A minibinder against DNA replication licensing factor MCM7-like

Metazoan target sequence: MGYLCPLHAVEMALLRLADVVAKEYVNEAMRLMEMSKASLTEDETETRTVNPVDAIYGIIKELAGNASSVKLSDAQQRCLTKGFTPDQFDACLGEYEDLNVWQINSNRTTIIFVQ

Starting binder sequence: SLRRMVRALRAAIENYPSPEQMLVSFRRESKRDFAGFPRLLQFLKEIARRVNAGELGAEEVRRIYEEILRILERAAAASQ

All structures and binding outcomes described here were computed, and none was measured in an experiment.

Mutant 1. Threonine in place of Ser25, in the binder's second helix, seemed to hurt predicted binding badly. The serine had only grazed the target's Asp54, yet with threonine the binder could not be placed reliably on the target. Threonine keeps the hydroxyl but branches close to the backbone, which may have crowded the site or strained the helix. So faint a contact did not itself explain the loss.

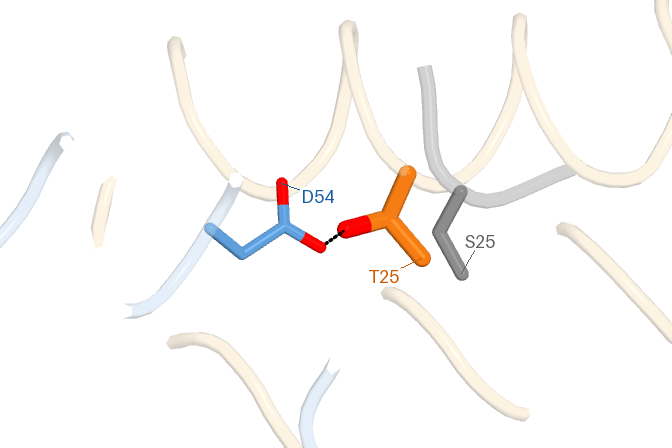
Threonine in place of binder Ser25 beside target Asp54, with the old side chain gray, the new one orange and target residues blue. Throughout, dashed lines are the polar contacts of just the one model drawn; some don't hold up in repeat predictions, and the text doesn't count them.

Mutant 2. With histidine in place of Arg50, in the binder's third helix, predicted affinity was similar to that of the parent sequence, still the starting design. The arginine had hydrogen-bonded to the backbone of the target's Val21, whereas the histidine rested against the target's Val26. The binder shifted, bringing its Phe37 against the target's Glu11 and its Asn52 into a hydrogen bond with the backbone of the target's Asn100. These contacts may have offset the lost bond. The mutation was not kept.

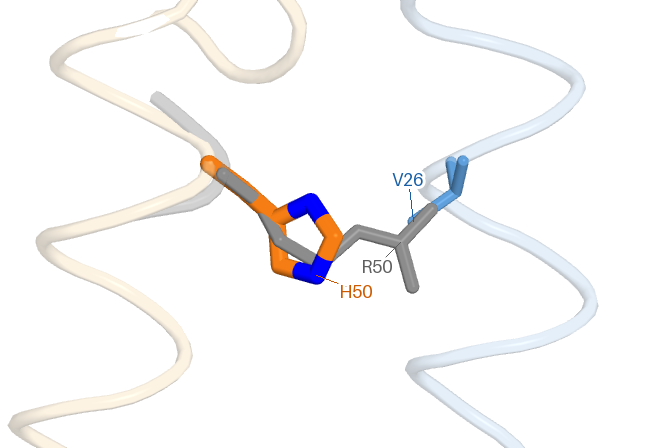
Histidine in place of binder Arg50, with target Val26.

Mutant 3. Tryptophan in place of Glu46, also in the third helix, sent predicted affinity sharply down. The glutamate had made no lasting contact with the target, and the mutant had no dependable binding mode. The large indole ring may have been hard to accommodate near the target's Val21 and Tyr25, though the contacts gave no direct explanation. Glutamate stayed.

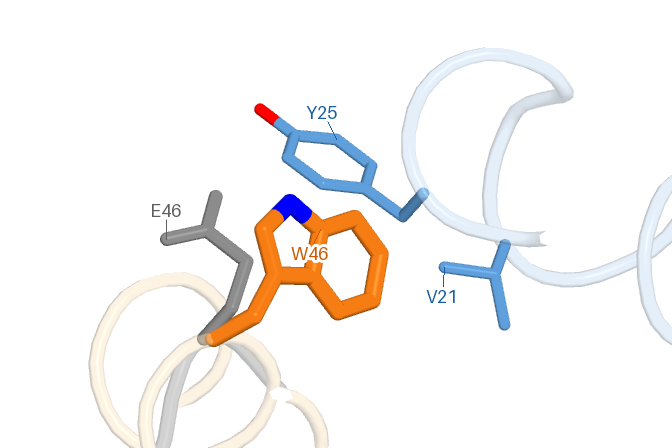
Tryptophan in place of binder Glu46, with target Val21 and Tyr25.

Mutant 4. The mutant with leucine in place of Glu20, near the start of the binder's second helix, performed worse against the target than the parent sequence in the prediction. The glutamate had lain against the target's Tyr57 and Val101. Leucine might have been expected to suit those aromatic and aliphatic neighbors, but its complex was too uncertain to interpret. Added hydrophobicity alone was apparently not enough here, and the mutation was dropped.

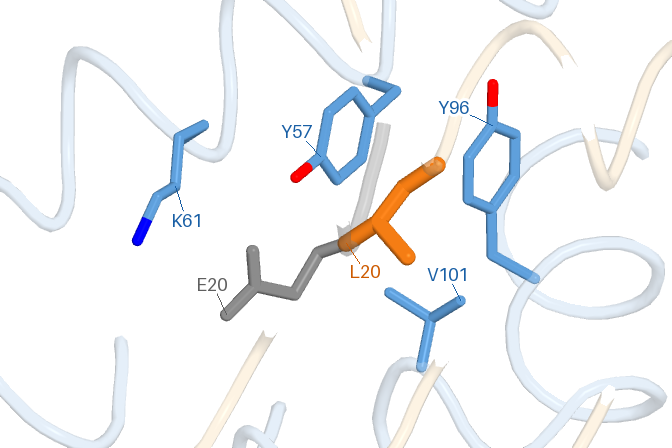
Leucine in place of binder Glu20, with target Tyr57, Lys61, Tyr96 and Val101.

Mutant 5. Glycine in place of Tyr16, together with asparagine in place of Ser30, left the parent sequence the far better predicted binder. From the loop before the second helix, Tyr16 had leaned on the target's Val50 and Asp54 and hydrogen-bonded to Asp54 and the backbone of Asn51. Ser30, in the second helix, had no regular partner on the target. No convincing complex emerged. Losing the tyrosine was the likelier cause, but this mutant could not separate the two mutations.

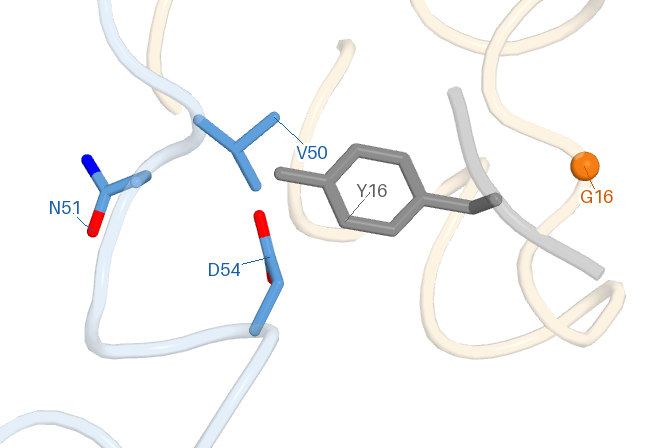
Glycine in place of binder Tyr16, with target Val50, Asn51 and Asp54.

Mutant 6. With threonine in place of Val24 and glutamine in place of Arg50, the binder was predicted to bind much worse, and its position became uncertain. Val24, in the second helix, had nestled against the target's Tyr96 and Leu99, where threonine would bring a hydroxyl into a largely nonpolar contact. Glutamine, shorter than arginine and uncharged, might not have preserved the bond to the backbone of the target's Val21. Either mutation could have been responsible, and neither was kept.

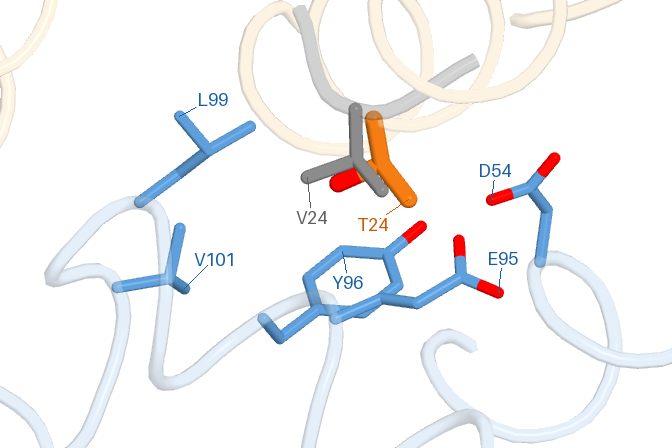
Threonine in place of binder Val24, with target Asp54, Glu95, Tyr96, Leu99 and Val101.

Mutant 7. Leucine in place of Phe37 and valine in place of Ala48 together seemed to help predicted binding. Phe37, in the loop before the third helix, had not engaged the target consistently, but the leucine settled against Leu7, Val10 and Glu11 on a target helix. Position 48, in the binder's third helix, had no steady contact before or after. The binder also shifted: its Glu20 hydrogen-bonded to the target's Tyr57, its Gln21 met the target's Tyr96, and its Glu67 met the target's Leu17. A flexible aliphatic side chain may have fitted the patch better than a rigid ring, although neither mutation was tested alone. This mutant became the parent sequence.

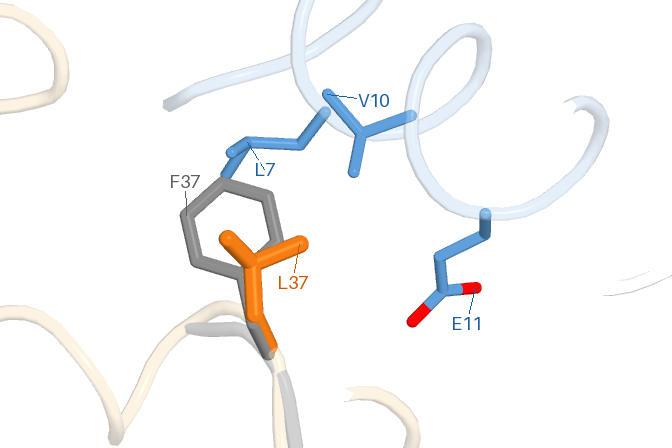
Leucine in place of binder Phe37, with target Leu7, Val10 and Glu11.

Mutant 8. With glycine in place of Tyr16, this time alone, predicted affinity was far lower than that of the parent sequence, and no reliable complex formed in the model. Glycine removed the side chain that had packed on the target's Val50 and Asp54 and supported the hydrogen bonding around Asn51 and Asp54. It probably loosened the binder's loop too. The mutation was thus damaging without any change at position 30, and it was discarded.

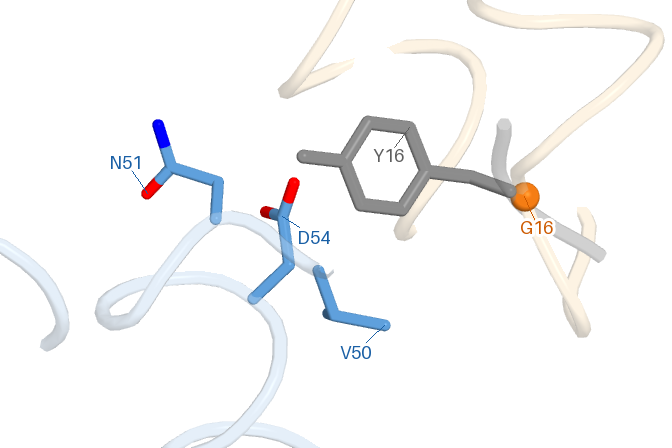
Glycine in place of binder Tyr16, with target Val50, Asn51 and Asp54.

Mutant 9. Tyrosine in place of Arg28, in the binder's second helix, brought predicted affinity steeply down. The arginine had formed salt bridges with the target's Asp54 and Glu95. Tyrosine can donate a hydrogen bond but offers no positive charge to these acidic residues, which probably explained why the binder no longer docked convincingly. Arginine was retained.

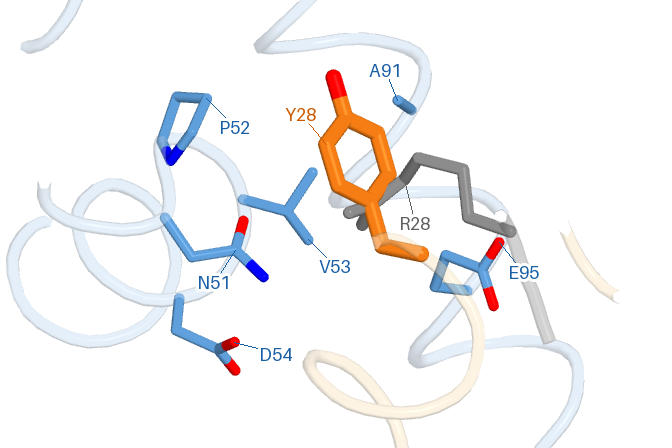
Tyrosine in place of binder Arg28, with target residues including Val53, Asp54 and Glu95.

Mutant 10. The mutant with histidine in place of Tyr16 performed far worse in the prediction than the parent sequence, with no well-defined placement on the target. Histidine is aromatic and can form hydrogen bonds, but it is shorter and more polar than tyrosine. It presumably could not both cover the target's Val50 and reach Asn51 and Asp54. Together with the glycine result, this suggested a need for tyrosine's size and geometry, and Tyr16 stayed.

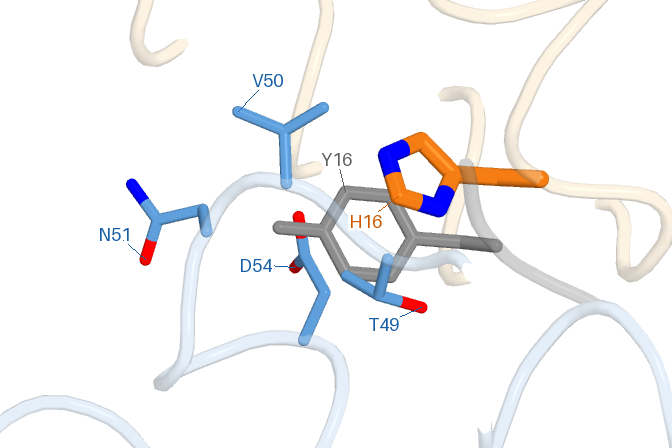
Histidine in place of binder Tyr16, with target Thr49, Val50, Asn51 and Asp54.

Mutant 11. Serine in place of Arg28 left the parent sequence much the stronger predicted binder. Serine is short and neutral, and could not replace the salt bridges to the target's Asp54 and Glu95. The complex was again poorly defined. Since small and large neutral residues had fared alike, the missing charge seemed a better explanation than crowding. The mutation was not adopted.

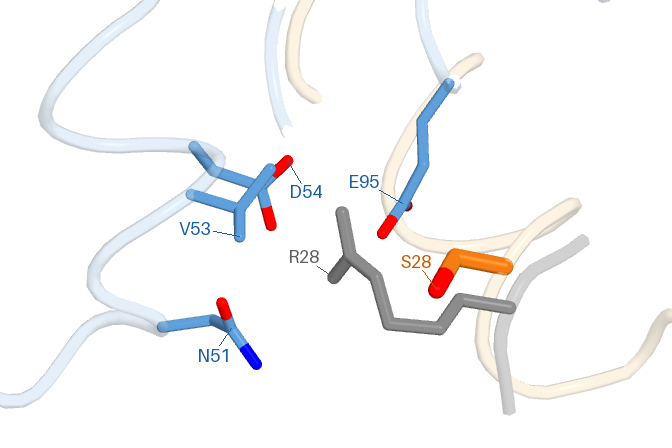
Serine in place of binder Arg28, with target Asn51, Val53, Asp54 and Glu95.

Mutant 12. With serine in place of Ile64, in the fourth helix, the binder was expected to bind much worse. The isoleucine had packed against the target's Val21, and the small polar serine made no lasting contact. The binder moved, and although its Val24 gained the target's Glu95, its Leu2, Gln21 and Leu37 lost the target's Leu7, Tyr96 and Val10, respectively. The isoleucine's nonpolar bulk appeared to help seat the whole binder, and it was retained.

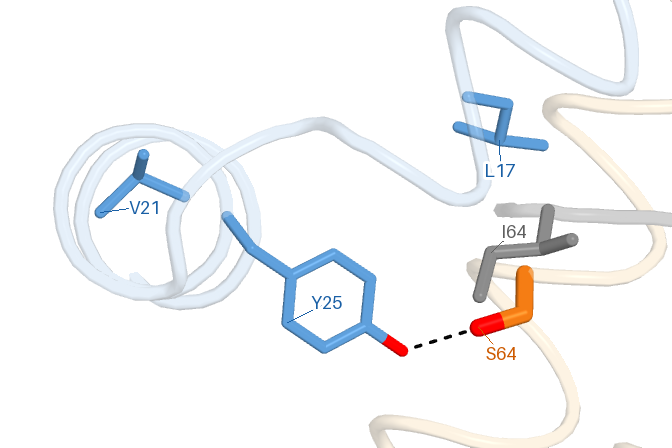
Serine in place of binder Ile64, with target Leu17, Val21 and Tyr25.

Mutant 13. Glutamate in place of Arg28 seemed to hurt predicted binding severely, leaving no trustworthy complex. The mutation put a negative charge where arginine had paired with the target's Asp54 and Glu95, probably turning attraction into repulsion. Like tyrosine and serine, glutamate pointed to a need for positive charge here, and it was set aside.

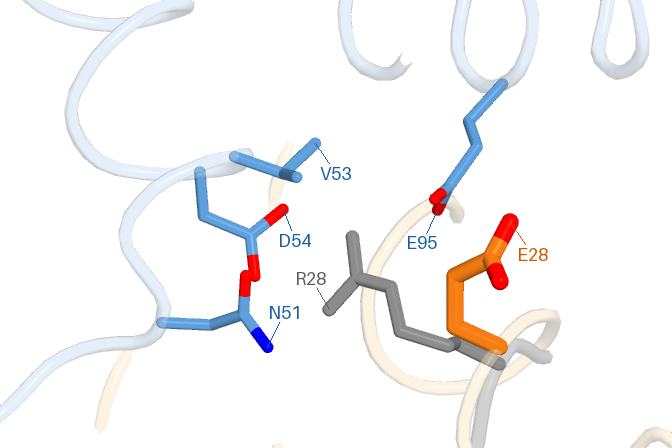
Glutamate in place of binder Arg28, with target Asn51, Val53, Asp54 and Glu95.

Mutant 14. With proline in place of Glu20, predicted affinity was far higher than that of the parent sequence. Proline gave up the hydrogen bond to the target's Tyr57 but still packed against Tyr57 and Val101. Elsewhere, the backbone of binder Leu40 bonded to the target's Glu11, and binder Val48 and Arg49 reached the target's Val101 and Gln115, respectively, while binder Gln21 lost the target's Tyr96. Proline is well tolerated in the first turn of a helix. Since leucine had done worse here, albeit in an earlier parent sequence, the benefit probably came from proline's compact ring and rigid backbone more than from hydrophobicity. This mutant became the parent sequence.

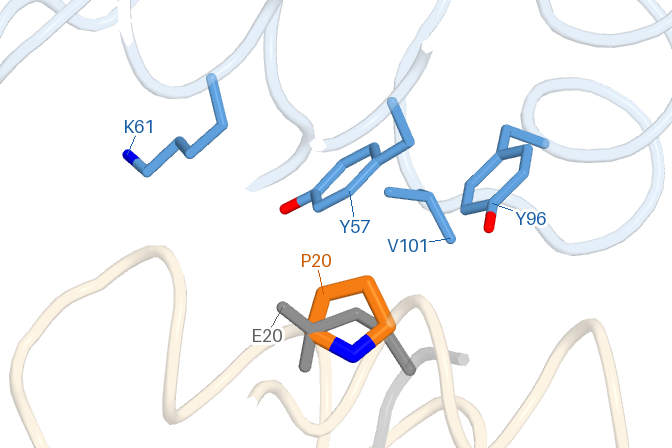
Proline in place of binder Glu20, with target Tyr57, Lys61, Tyr96 and Val101.

Mutant 15. Leucine in place of Met5, in the binder's first helix, left predicted affinity essentially flat. Neither residue held a contact with the target, as suited a conservative exchange away from the interface. Binder Leu2 picked up the target's Pro6 and binder Ile68 the target's Leu14, without evident benefit. Methionine stayed.

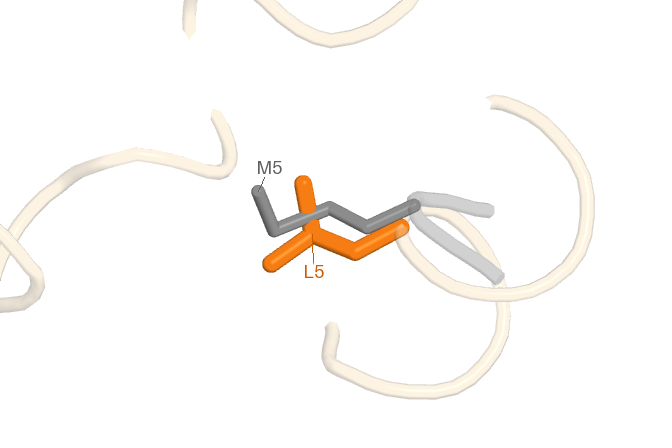
Leucine in place of binder Met5, with no target residue near enough to be drawn.

Mutant 16. The mutant with glutamine in place of Leu40, in the third helix, performed far worse than the parent sequence in the prediction. The leucine had packed on the target's Leu14 while its backbone bonded to the target's Glu11, and glutamine kept neither contact. The binder shifted, its Leu2 parting from the target's Leu7 and its Leu37 from the target's Leu7 and Val10. A polar amide was probably a poor match for this hydrophobic face, and the mutation was dropped.

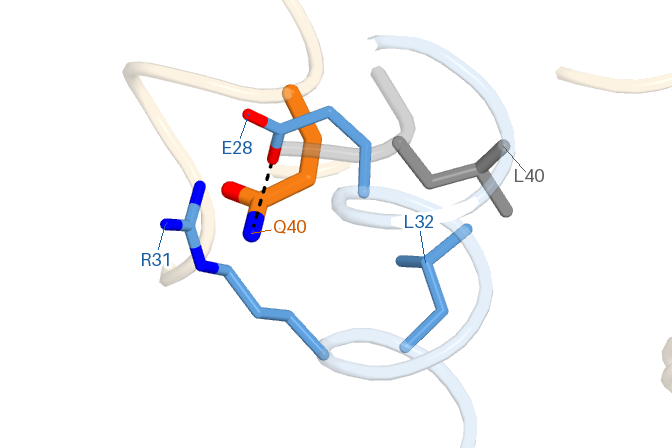
Glutamine in place of binder Leu40, with target Glu28, Arg31 and Leu32.

Mutant 17. Leucine in place of Arg50 left the parent sequence the better predicted binder. Leucine's side chain could not hydrogen-bond to the backbone of the target's Val21 and found no other stable partner, and binder Ala53 lost touch with the target's Gln115. Histidine had earlier given up the same bond at no apparent cost, but had gained other contacts. The harm here may therefore have come from losing the bond without compensation. Arginine was retained.

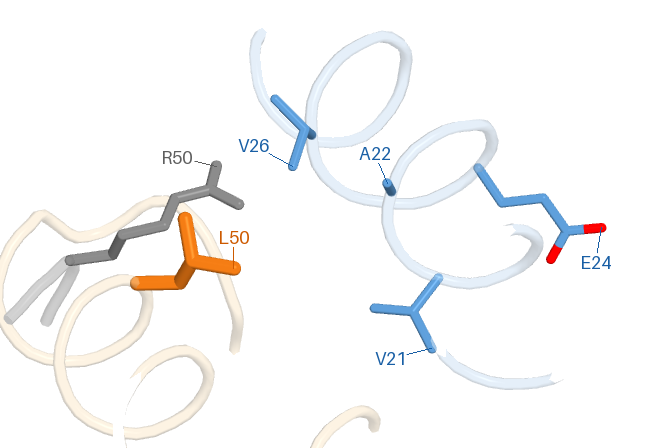
Leucine in place of binder Arg50, with target Val21, Ala22, Glu24 and Val26.

Mutant 18. With histidine in place of Arg27, in the second helix, the binder was predicted to bind better. Both residues lay against the target's Leu99, and binder Ile68 gained a contact with the target's Leu17. A compact, mostly neutral ring may have suited the leucine better than a long charged chain, though the contacts changed too little to establish this. The mutation was carried into the parent sequence.

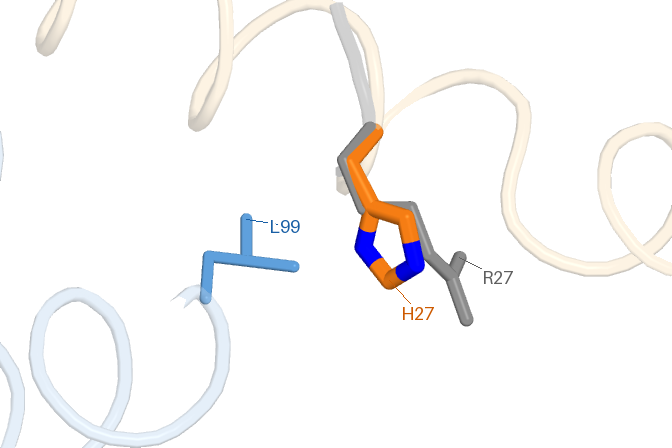
Histidine in place of binder Arg27, with target Leu99.

Mutant 19. Methionine in place of Leu40 seemed to make little difference to predicted binding. It preserved both the packing on the target's Leu14 and the backbone hydrogen bond to the target's Glu11. Set beside the glutamine result, this suggested that nonpolar character mattered more here than exact shape. The parent sequence kept its leucine.

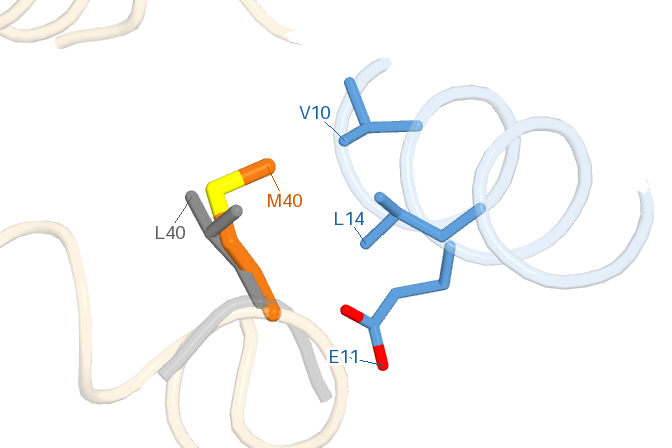
Methionine in place of binder Leu40, with target Val10, Glu11 and Leu14.

The best design overall was mutant 18, which carried proline in place of Glu20, histidine in place of Arg27, leucine in place of Phe37 and valine in place of Ala48. It was predicted to bind far better than the starting design, with a confidently modelled interface.

Final binder sequence: SLRRMVRALRAAIENYPSPPQMLVSFHRESKRDFAGLPRLLQFLKEIVRRVNAGELGAEEVRRIYEEILRILERAAAASQ

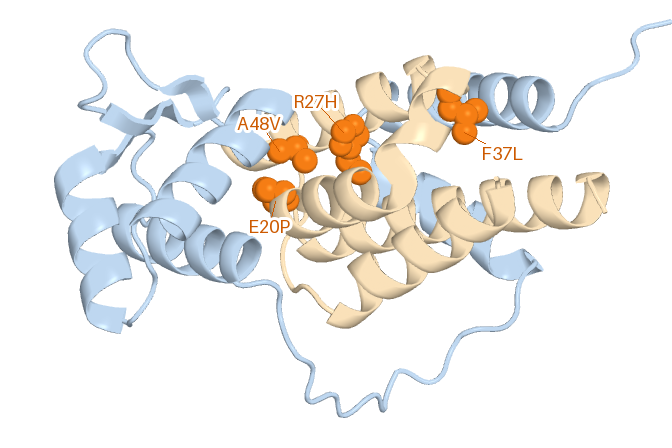
The whole final complex, with the target pale blue, the binder pale orange and the side chains that differ from the start shown as orange spheres.

The predictions favored a binder that engaged two regions of this target. In the first, they favored tyrosine at binder position 16 to hydrogen-bond with the target's Asp54 and Asn51 backbone, and positively charged arginine at 28 to pair with the target's Asp54 and Glu95. Proline at 20 suited the target's Tyr57 and Val101, and histidine at 27 suited its Leu99. Binder Leu23 and Val24 added nonpolar packing on the target's Leu99, though neither was tested alone.

In the second region, the target helix running from Leu7 to Val21, the predictions favored aliphatic side chains: leucine or methionine at binder position 40 against the target's Leu14, and isoleucine at 64 against its Val21. Leucine at 37, against the target's Leu7 and Val10, was favored only as tested with valine at 48. Binder position 50 accepted arginine or histidine.

The predictions disfavored shrinking the binder's Tyr16, neutralizing or reversing the charge at 28, placing polar residues at 40 or 64, and using leucine at 20 or 50. They also disfavored threonine at 25 and tryptophan at 46, where the original residues had made little or no contact with the target.